# Mutating a nanobody against phosphocarrier protein HPr

The target is phosphocarrier protein HPr: MVEKNITIANPSGLHTRPAKRIVDVARAFASEITFIKEGRDGSAKNLLKLMKLGITLGNTITVRCEGEDESAALESISAALASLSE

The starting nanobody, numbered sequentially along its chain: QVQLVESGGGSVQAGGSLRLSCVASGDISRFYSVGWFRQAPGKEREGVAALNIGIGTAYYADSVKGRFTVSLDNAKNTVYLQMNSLKPEDTALYYCAAFEYSEDDDDYKLRKTYWGQGTQVTVSA

Folding the sequences together gives this model.
């Protein structure tokens, strides 16, 4: 299991379009990928659960990955979050 | 039943290139994703690349980004891993794996993983 704290820097946070992009990245990996915000969590592979976390600009979340590709998953999700522009 | 067979491993000097192949006995386009993994002596197995088959997007571990490229040939039912600028640290047994997800679960939980037997890559200084 690996995890990392990430501060959301894109203006819209994880609204529908940014969230869908994150879901598409997450679904390429075998690992479980969980976003954690203030004691609530949701699978990064499920759009509705991810959006229900209410992640907005300036929020710090924990990204947790567990599985055979957990390090690659965490790296790719981190890069995808950093590349969000809207 | 799905069987995956890797090939293309071998010995190469640092800076060299190799192309690994993963041939599926079933229709590989039926899987949601295919991944490449490696296990070096004394280390845990790690993912190096993943391919989302449906949308055609590939993802890479930072340690191989820019050097490795994954691709799919549907006609040959084969996934490739092109490995360029190889380093001694890339020495490992390389596996491909195909992932079957439950479509009955909104969380896309992993139902089954199909593994190949592995192909050895050795990179000398």
């Amino acid at each position: 299991m690996v995890e990392k704290n990430i501060t959301i820097a894109n203006p819209s946070g994880l609204h529908t379009r940014p969230a869908k992009r994150i879901v598409d990245v997450a679904r390429a990996f075998a690992s479980e990928i969980t976003f954690i915000k203030e004691g609530r969590d949701g699978s990064a592979k499920n759009l509705l659960k991810l959006m229900k976390l209410g992640i907005t600009l300036g929020n710090t979340i924990t990204v947790r990955c567990e599985g055979e590709d957990e390090s690659a998953a965490l790296e790719s999700i981190s890069a995808a979050l950093a590349s969000l522009s809207e | 039943q799905v069987q995956l067979v890797e090939s293309g491993g071998g010995s190469v000097q640092a800076g060299g290139s190799l192309r690994l192949s993963c041939v599926a006995s079933g229709d590989i386009s039926r899987f949601y994703s295919v991944g490449w993994f490696r296990q070096a002596p004394g280390k845990e197995r790690e993912g190096v690349a993943a391919l989302n088959i449906g949308i055609g997007t590939a993802y890479y571990a930072d340690s191989v980004k820019g050097r490795f490229t994954v691709s799919l040939d549907n006609a040959k039912n084969t996934v490739y891993l092109q490995m360029n600028s190889l380093k001694p640290e890339d020495t490992a047994l390389y596996y491909c794996a195909a992932f079957e997800y439950s479509e009955d679960d909104d969380d896309y939980k992993l139902r089954k993983t199909y593994w190949g037997q592995g192909t050895q890559v050795t990179v000398s200084a």

Every structure and binding outcome here is a computed prediction, not an experimental measurement.

## p.Tyr101Phe

The p.Tyr101Phe mutant scores below its parent, the starting nanobody. In CDR3, Tyr101 hydrogen bonds to the backbone of target Phe29. Phenylalanine keeps the ring but lacks the hydroxyl, and the mutant has no reliable pose. The lost bond may matter in this particular sequence.

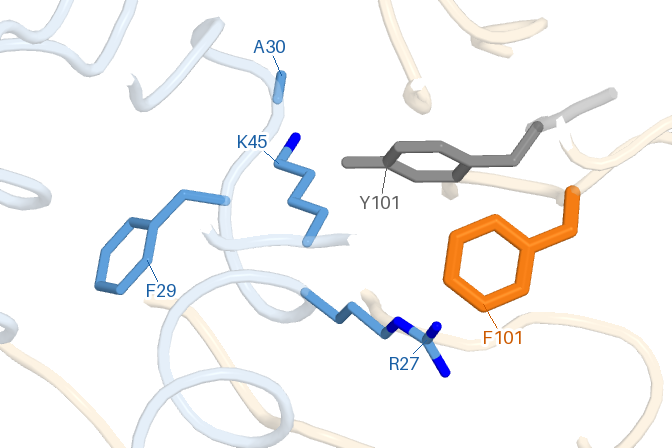
p.Tyr101Phe near target Arg27, Phe29, Ala30 and Lys45, with the old side chain in gray, the new one in orange and target residues in blue. Each close-up shows one of several predicted models, with close polar atoms joined by dashes; some don't hold up in repeat predictions, and the text doesn't count them.

## p.Phe99Lys

With p.Phe99Lys, also in CDR3, the design scores below the parent. Phe99 rests against Ala30 in a target loop, while the lysine mutant cannot be placed with confidence. A flexible, charged chain is probably a poor substitute for a ring against alanine's methyl group.

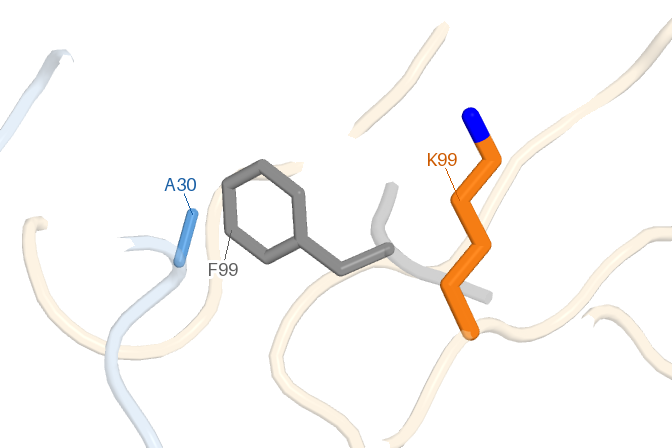
p.Phe99Lys beside target Ala30.

## p.Phe99Tyr

The p.Phe99Tyr mutant scores far above the parent and takes its place. Tyrosine packs against target Ala30 just as phenylalanine does, which suggests that a ring suits this spot. The added hydroxyl has no evident partner, so the contacts do not explain the size of the gain.

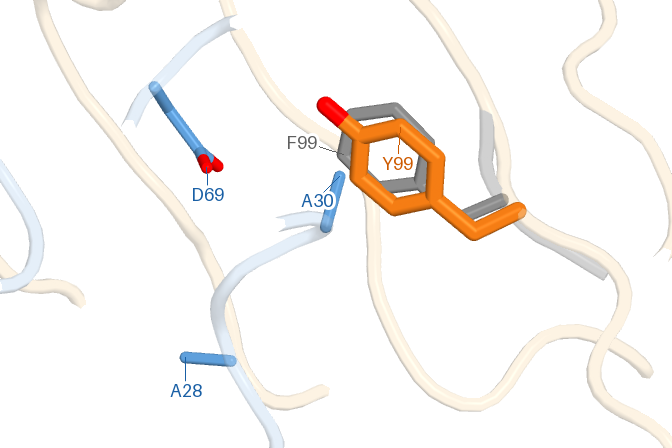
p.Phe99Tyr with target Ala28, Ala30 and Asp69.

## p.Asp107Asn

Making p.Asp107Asn in CDR3 gives a mutant that scores far below the new parent. Asp107 lies against target Ser43 and Lys49, hydrogen bonds to Asn46 and forms a salt bridge with Lys49. Neutral asparagine manages only a hydrogen bond to Lys49.

Hydrogen bonds gained elsewhere, from nanobody Gly47 to target Glu68 and nanobody Tyr101 to target Lys45, do not compensate. The cost may come from loosening this whole cluster of contacts, rather than from charge alone.

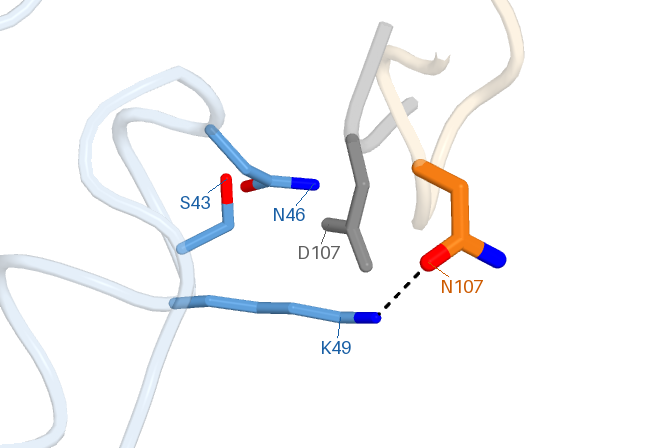
p.Asp107Asn among target Ser43, Asn46 and Lys49.

## p.Tyr99Gly

The p.Tyr99Gly mutant scores far below the parent. Glycine leaves no side chain to cover target Ala30, and the predicted pose becomes uncertain. It also frees the backbone, so the ring may both supply a contact and help CDR3 keep its shape.

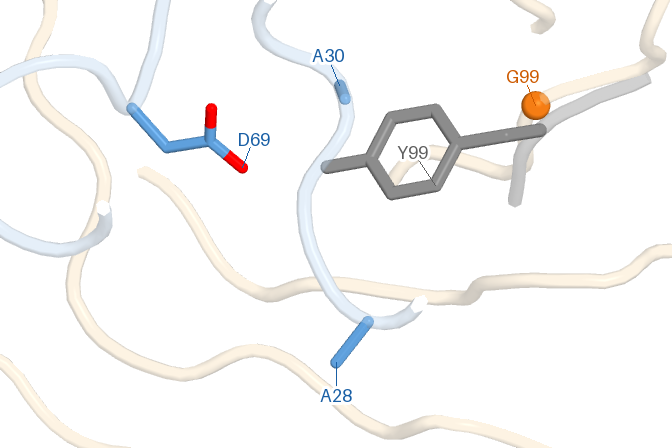
p.Tyr99Gly with target Ala28, Ala30 and Asp69.

## p.Ser33Ala

In CDR1, p.Ser33Ala scores far below the parent. Ser33 touches Ala28, at the end of a target helix, and hydrogen bonds to its backbone. Alanine keeps the touch but loses the bond, and nanobody Asp107 also lets go of target Ser43 and Asn46. Helix ends often expose backbone carbonyls, which may explain the value of a small hydroxyl here.

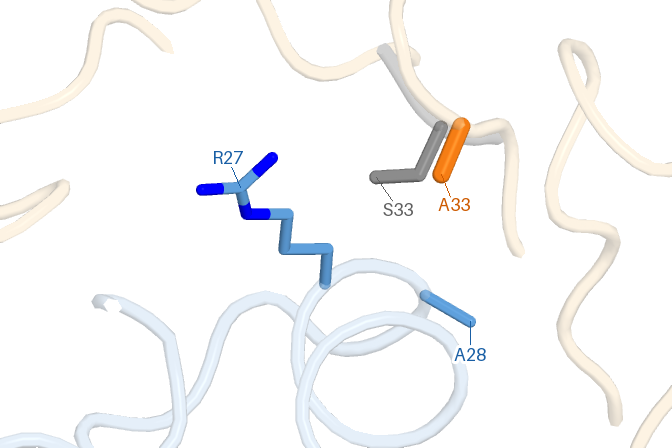
p.Ser33Ala beside target Arg27 and Ala28.

## p.Leu51Asn and p.Asp107Ala

Together, p.Leu51Asn and p.Asp107Ala score far below the parent. Position 51 in CDR2 only grazes target Ala28, before and after. Ala107 holds no lasting contact, giving up aspartate's interactions with target Ser43, Asn46 and Lys49. That is the more visible loss, but a polar replacement for Leu51 could also unsettle the nanobody, and the pair cannot separate these effects.

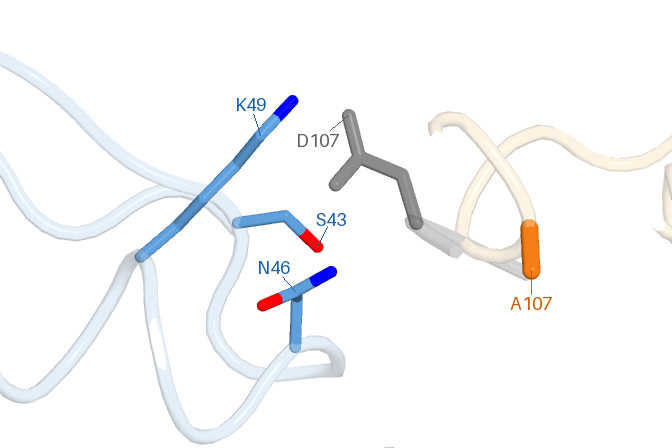
p.Asp107Ala among target Ser43, Asn46 and Lys49.

## p.Tyr59Leu

The CDR2 mutation p.Tyr59Leu scores far below the parent. Tyr59 spreads across target Val25, Ala28 and Phe29, a hydrophobic patch where helix turns into loop. With leucine, no dependable pose emerges. Being hydrophobic seems insufficient, perhaps because the patch needs the reach and flat face of a ring.

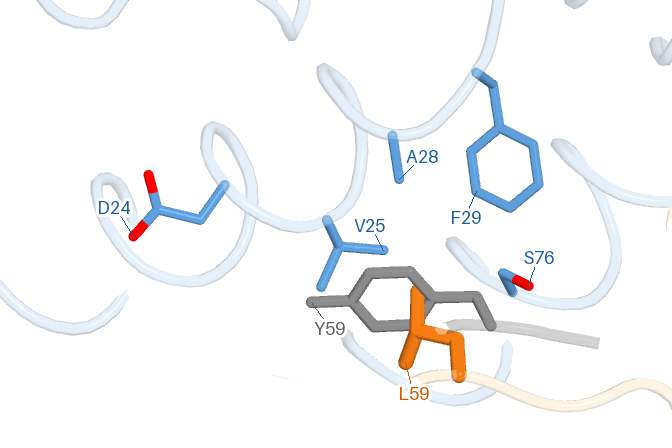
p.Tyr59Leu over target Val25, Ala28 and Phe29.

## p.Asp106Asn and p.Tyr108Pro

This CDR3 double mutant, p.Asp106Asn with p.Tyr108Pro, scores far below the parent. Asp106 only brushes target Lys45 and Asn46, whereas Tyr108 hydrogen bonds to target Arg27 and packs against Arg27 and Lys45. The mutant's placement is uncertain. Proline removes a ring and constrains the backbone, making it a plausible cause, though neither mutation is tested alone.

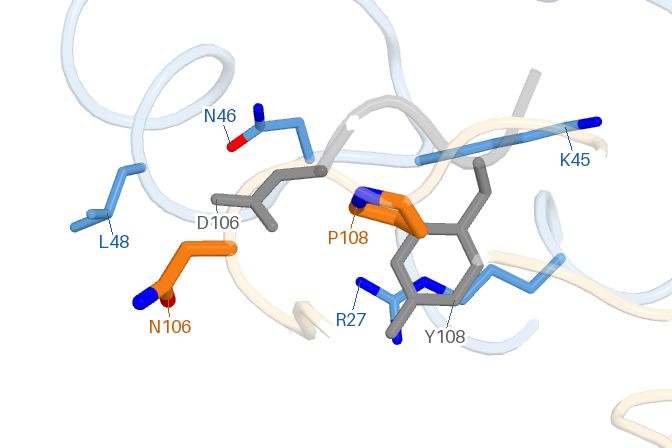
p.Tyr108Pro and p.Asp106Asn near target Arg27, Lys45 and Asn46.

## p.Asn52Asp

With p.Asn52Asp in CDR2, the mutant scores far below the parent. Asn52 hydrogen bonds to the backbone of target Asp24 and packs against Ala28, but aspartate makes only glancing contact with either. Asparagine's amide can donate a hydrogen bond to a backbone carbonyl. Aspartate's carboxylate cannot, and it may also be repelled by target Asp24.

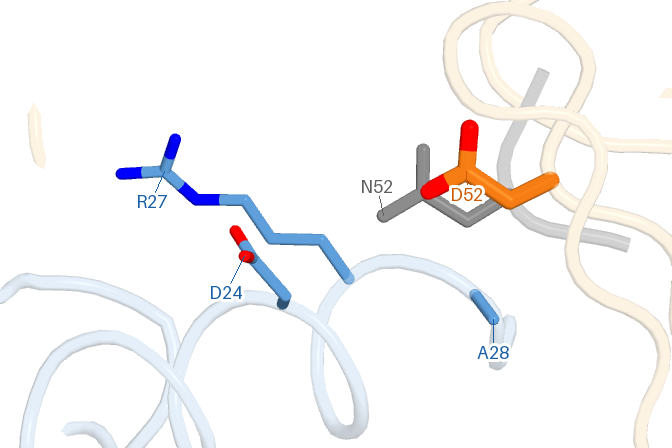
p.Asn52Asp beside target Asp24, Arg27 and Ala28.

## p.Ser33Glu

The p.Ser33Glu mutant scores far below the parent. Serine's close, hydrogen-bonded fit against target Ala28 gives way to a complex with no trustworthy pose. Glutamate is longer, charged and unable to donate that bond. Taken with the alanine result, this suggests the position needs a small donor.

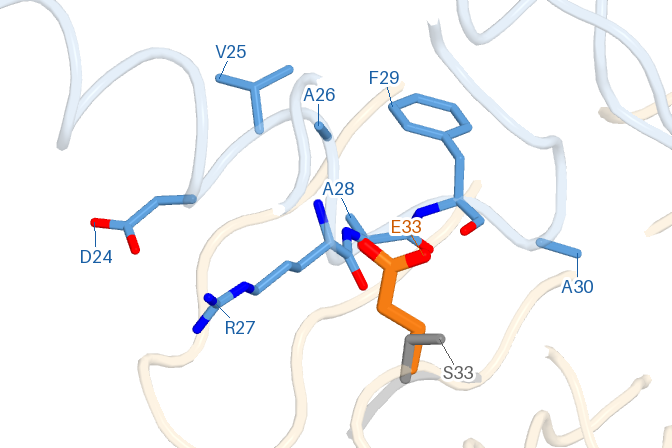
p.Ser33Glu laid onto the parent's pose, beside target residues Asp24 through Ala30.

## p.Tyr101Phe with Tyr99 in place

Made in the parent carrying Tyr99, p.Tyr101Phe scores above that parent and is carried forward. Tyrosine's hydrogen bond to the backbone of target Phe29 is lost, and Phe101 packs against target Ala30 instead.

The same mutation scores below the starting nanobody, and the two backgrounds differ only at position 99. The hydroxyl is therefore dispensable in some settings. Tyr99 may steady the loop enough for packing to suffice, although the contacts do not establish this.

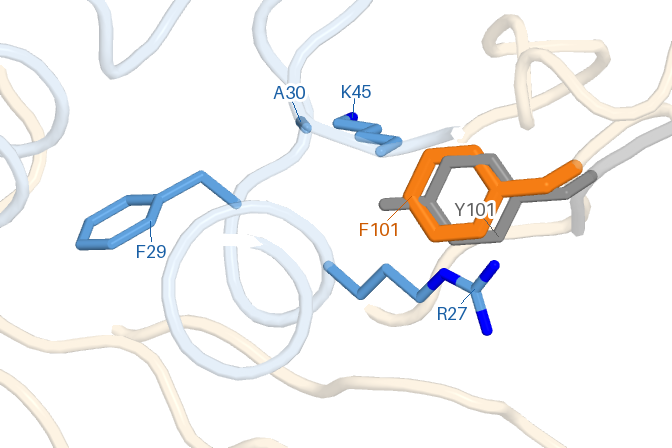
p.Tyr101Phe near target Arg27, Phe29, Ala30 and Lys45.

## p.Tyr59Val

The p.Tyr59Val mutant scores far below the updated parent. Valine still meets target Ala28 and Phe29 but no longer reaches Val25. Nanobody Ala50 also loses target Phe29, and nanobody Asn52 loses its bond to the backbone of target Asp24. The tyrosine appears to help seat its CDR2 neighbors.

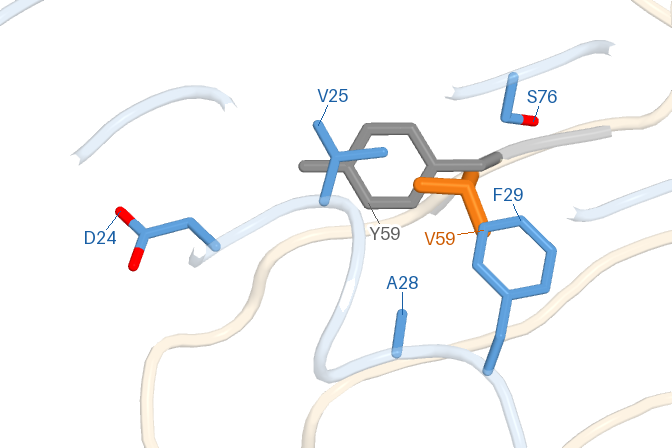
p.Tyr59Val over target Val25, Ala28 and Phe29.

## p.Tyr32Asp and p.Leu110Val

Combining p.Tyr32Asp in CDR1 with p.Leu110Val in CDR3 scores above the parent, and both mutations are kept. Tyr32 has no stable contact in the parent, while Asp32 just reaches target Arg27, whose positive charge may suit it. Leu110 only skims target Ala30, but the shorter Val110 packs against it.

The surroundings shift too. Nanobody Phe101 moves from target Ala30 to Arg27, which nanobody Asn52 now also touches. Nanobody Asp106 takes over packing against target Lys49 from Asp107, which also loses its hydrogen bond to target Asn46. The gain belongs to the pair, since neither mutation is isolated.

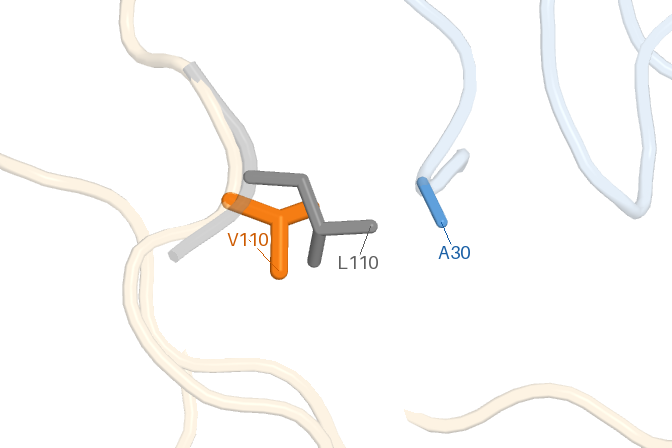
p.Leu110Val beside target Ala30.

## p.Asp107Ser

The p.Asp107Ser mutant scores about level with the parent, which stays. Serine preserves a hydrogen bond from its backbone to target Ser43, while losing aspartate's packing there and the salt bridge to target Lys49.

That salt bridge is evidently not essential in this parent. The contrast with asparagine could reflect the different side chain or the rearranged loop, where nanobody Asp106 now lies against target Lys49.

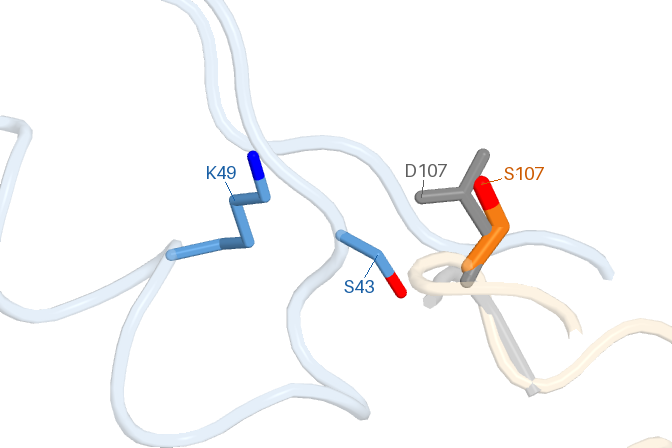
p.Asp107Ser beside target Ser43 and Lys49.

## p.Asp106Ser

With p.Asp106Ser, the design scores roughly even with the parent and is not carried forward. Both residues use their backbone to hydrogen bond to target Asn46. Aspartate packs against target Lys49, whereas serine hydrogen bonds to it. The exchange looks balanced, probably helped by a backbone bond that needs no particular side chain.

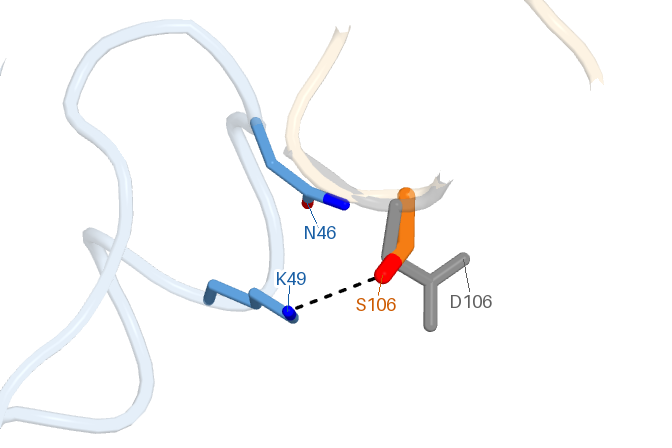
p.Asp106Ser beside target Asn46 and Lys49.

## p.Tyr59Ser

The p.Tyr59Ser mutant scores far below the parent. Of tyrosine's contacts with target Val25, Ala28 and Phe29, serine retains only Phe29. A hydroxyl without the ring does not stand in for tyrosine, again suggesting that coverage of this patch is what counts.

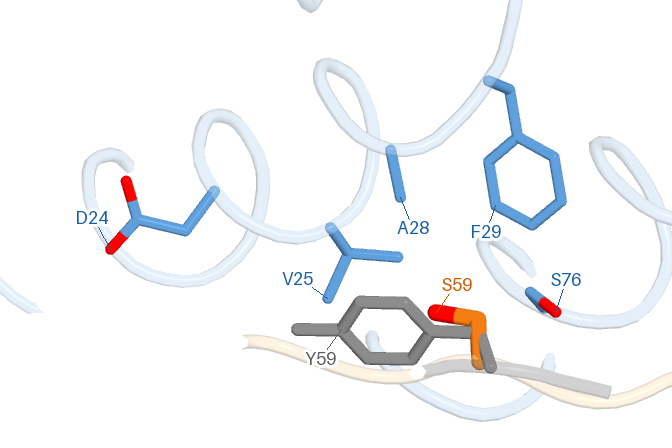
p.Tyr59Ser over target Val25, Ala28 and Phe29.

## p.Tyr59Leu and p.Phe101Trp

Paired, p.Tyr59Leu and p.Phe101Trp score far below the parent. Tyr59 covers target Val25, Ala28 and Phe29, and Phe101 rests on target Arg27, but the double mutant yields no convincing pose. Leu59 alone has the same effect in an earlier parent, so this result says little about tryptophan at 101.

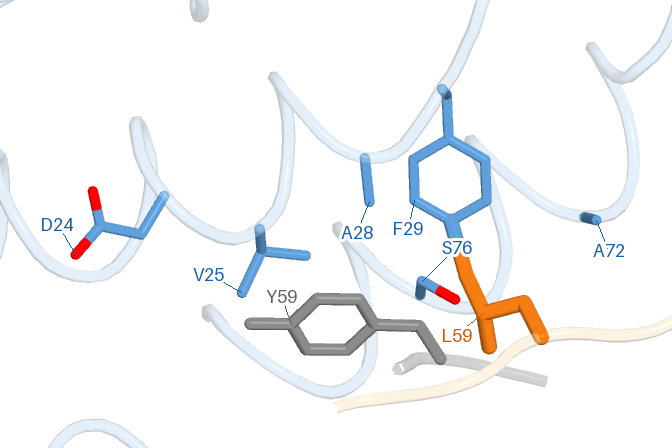
p.Tyr59Leu over target Val25, Ala28 and Phe29.

## p.Asn52Asp and p.Phe101Leu

The mutant carrying p.Asn52Asp and p.Phe101Leu scores far below the parent. Asp52 loses asparagine's bond to the backbone of target Asp24 and its packing against Arg27 and Ala28, keeping only faint contact with Asp24 and Ala28. Leu101 still packs against target Arg27, as phenylalanine does. The earlier single mutant points to Asp52 as the likely cause, leaving leucine's effect unresolved.

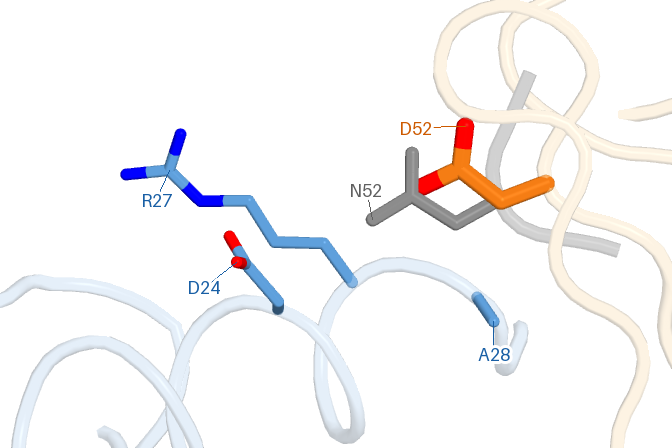
p.Asn52Asp beside target Asp24, Arg27 and Ala28.

## The resulting nanobody

The best design carries p.Tyr32Asp, p.Phe99Tyr, p.Tyr101Phe and p.Leu110Val. It scores far above the starting nanobody, and its interface is predicted with confidence.

Its sequence: QVQLVESGGGSVQAGGSLRLSCVASGDISRFDSVGWFRQAPGKEREGVAALNIGIGTAYYADSVKGRFTVSLDNAKNTVYLQMNSLKPEDTALYYCAAYEFSEDDDDYKVRKTYWGQGTQVTVSA

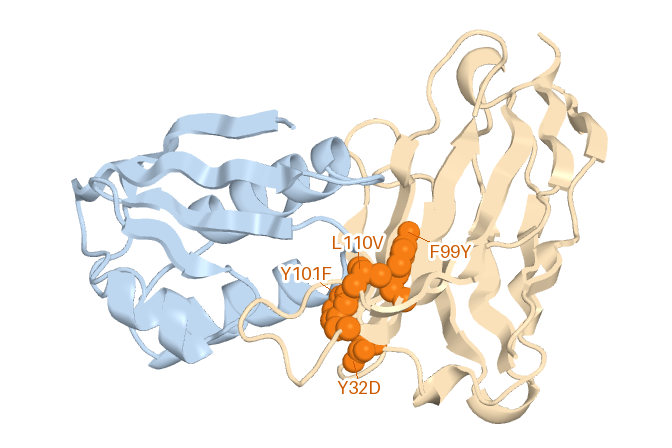
The final complex, with the target in pale blue, the nanobody in pale orange and side chains that differ from the start as orange spheres.

## What HPr wants from a binder

The predictions favor a binder that wraps the helix end and loop running from target Asp24 to Ala30. Nanobody Tyr59 covers the hydrophobic patch of target Val25, Ala28 and Phe29, and leucine, valine and serine all score far below it. Nanobody Ser33 and Asn52 supply compact hydrogen bond donors for the target backbone at Ala28 and Asp24. The predictions argue against removing either donor or replacing it with an acid.

Against target Ala30, they favor a ring at nanobody position 99, with tyrosine ahead of phenylalanine, and disfavor lysine and glycine. Nanobody Phe101 and Tyr108 put rings against target Arg27, though phenylalanine at 101 is preferred only with Tyr99 present. Nanobody Asp32 and Val110 are supported as a pair. Proline at 108 is best avoided, on the limited evidence of a double mutant.

The polar edge at target Ser43, Asn46 and Lys49 allows some choice. In the final design, nanobody positions 106 and 107 bond through their backbones, and either aspartate can individually become serine with little predicted change. Asparagine at 107 is disfavored in the earlier parent where it is tested. Framework residues Phe37, Asp62 and Trp115 complete the modelled interface at target Glu68, Asp69 and Glu75, but their preferences remain untested.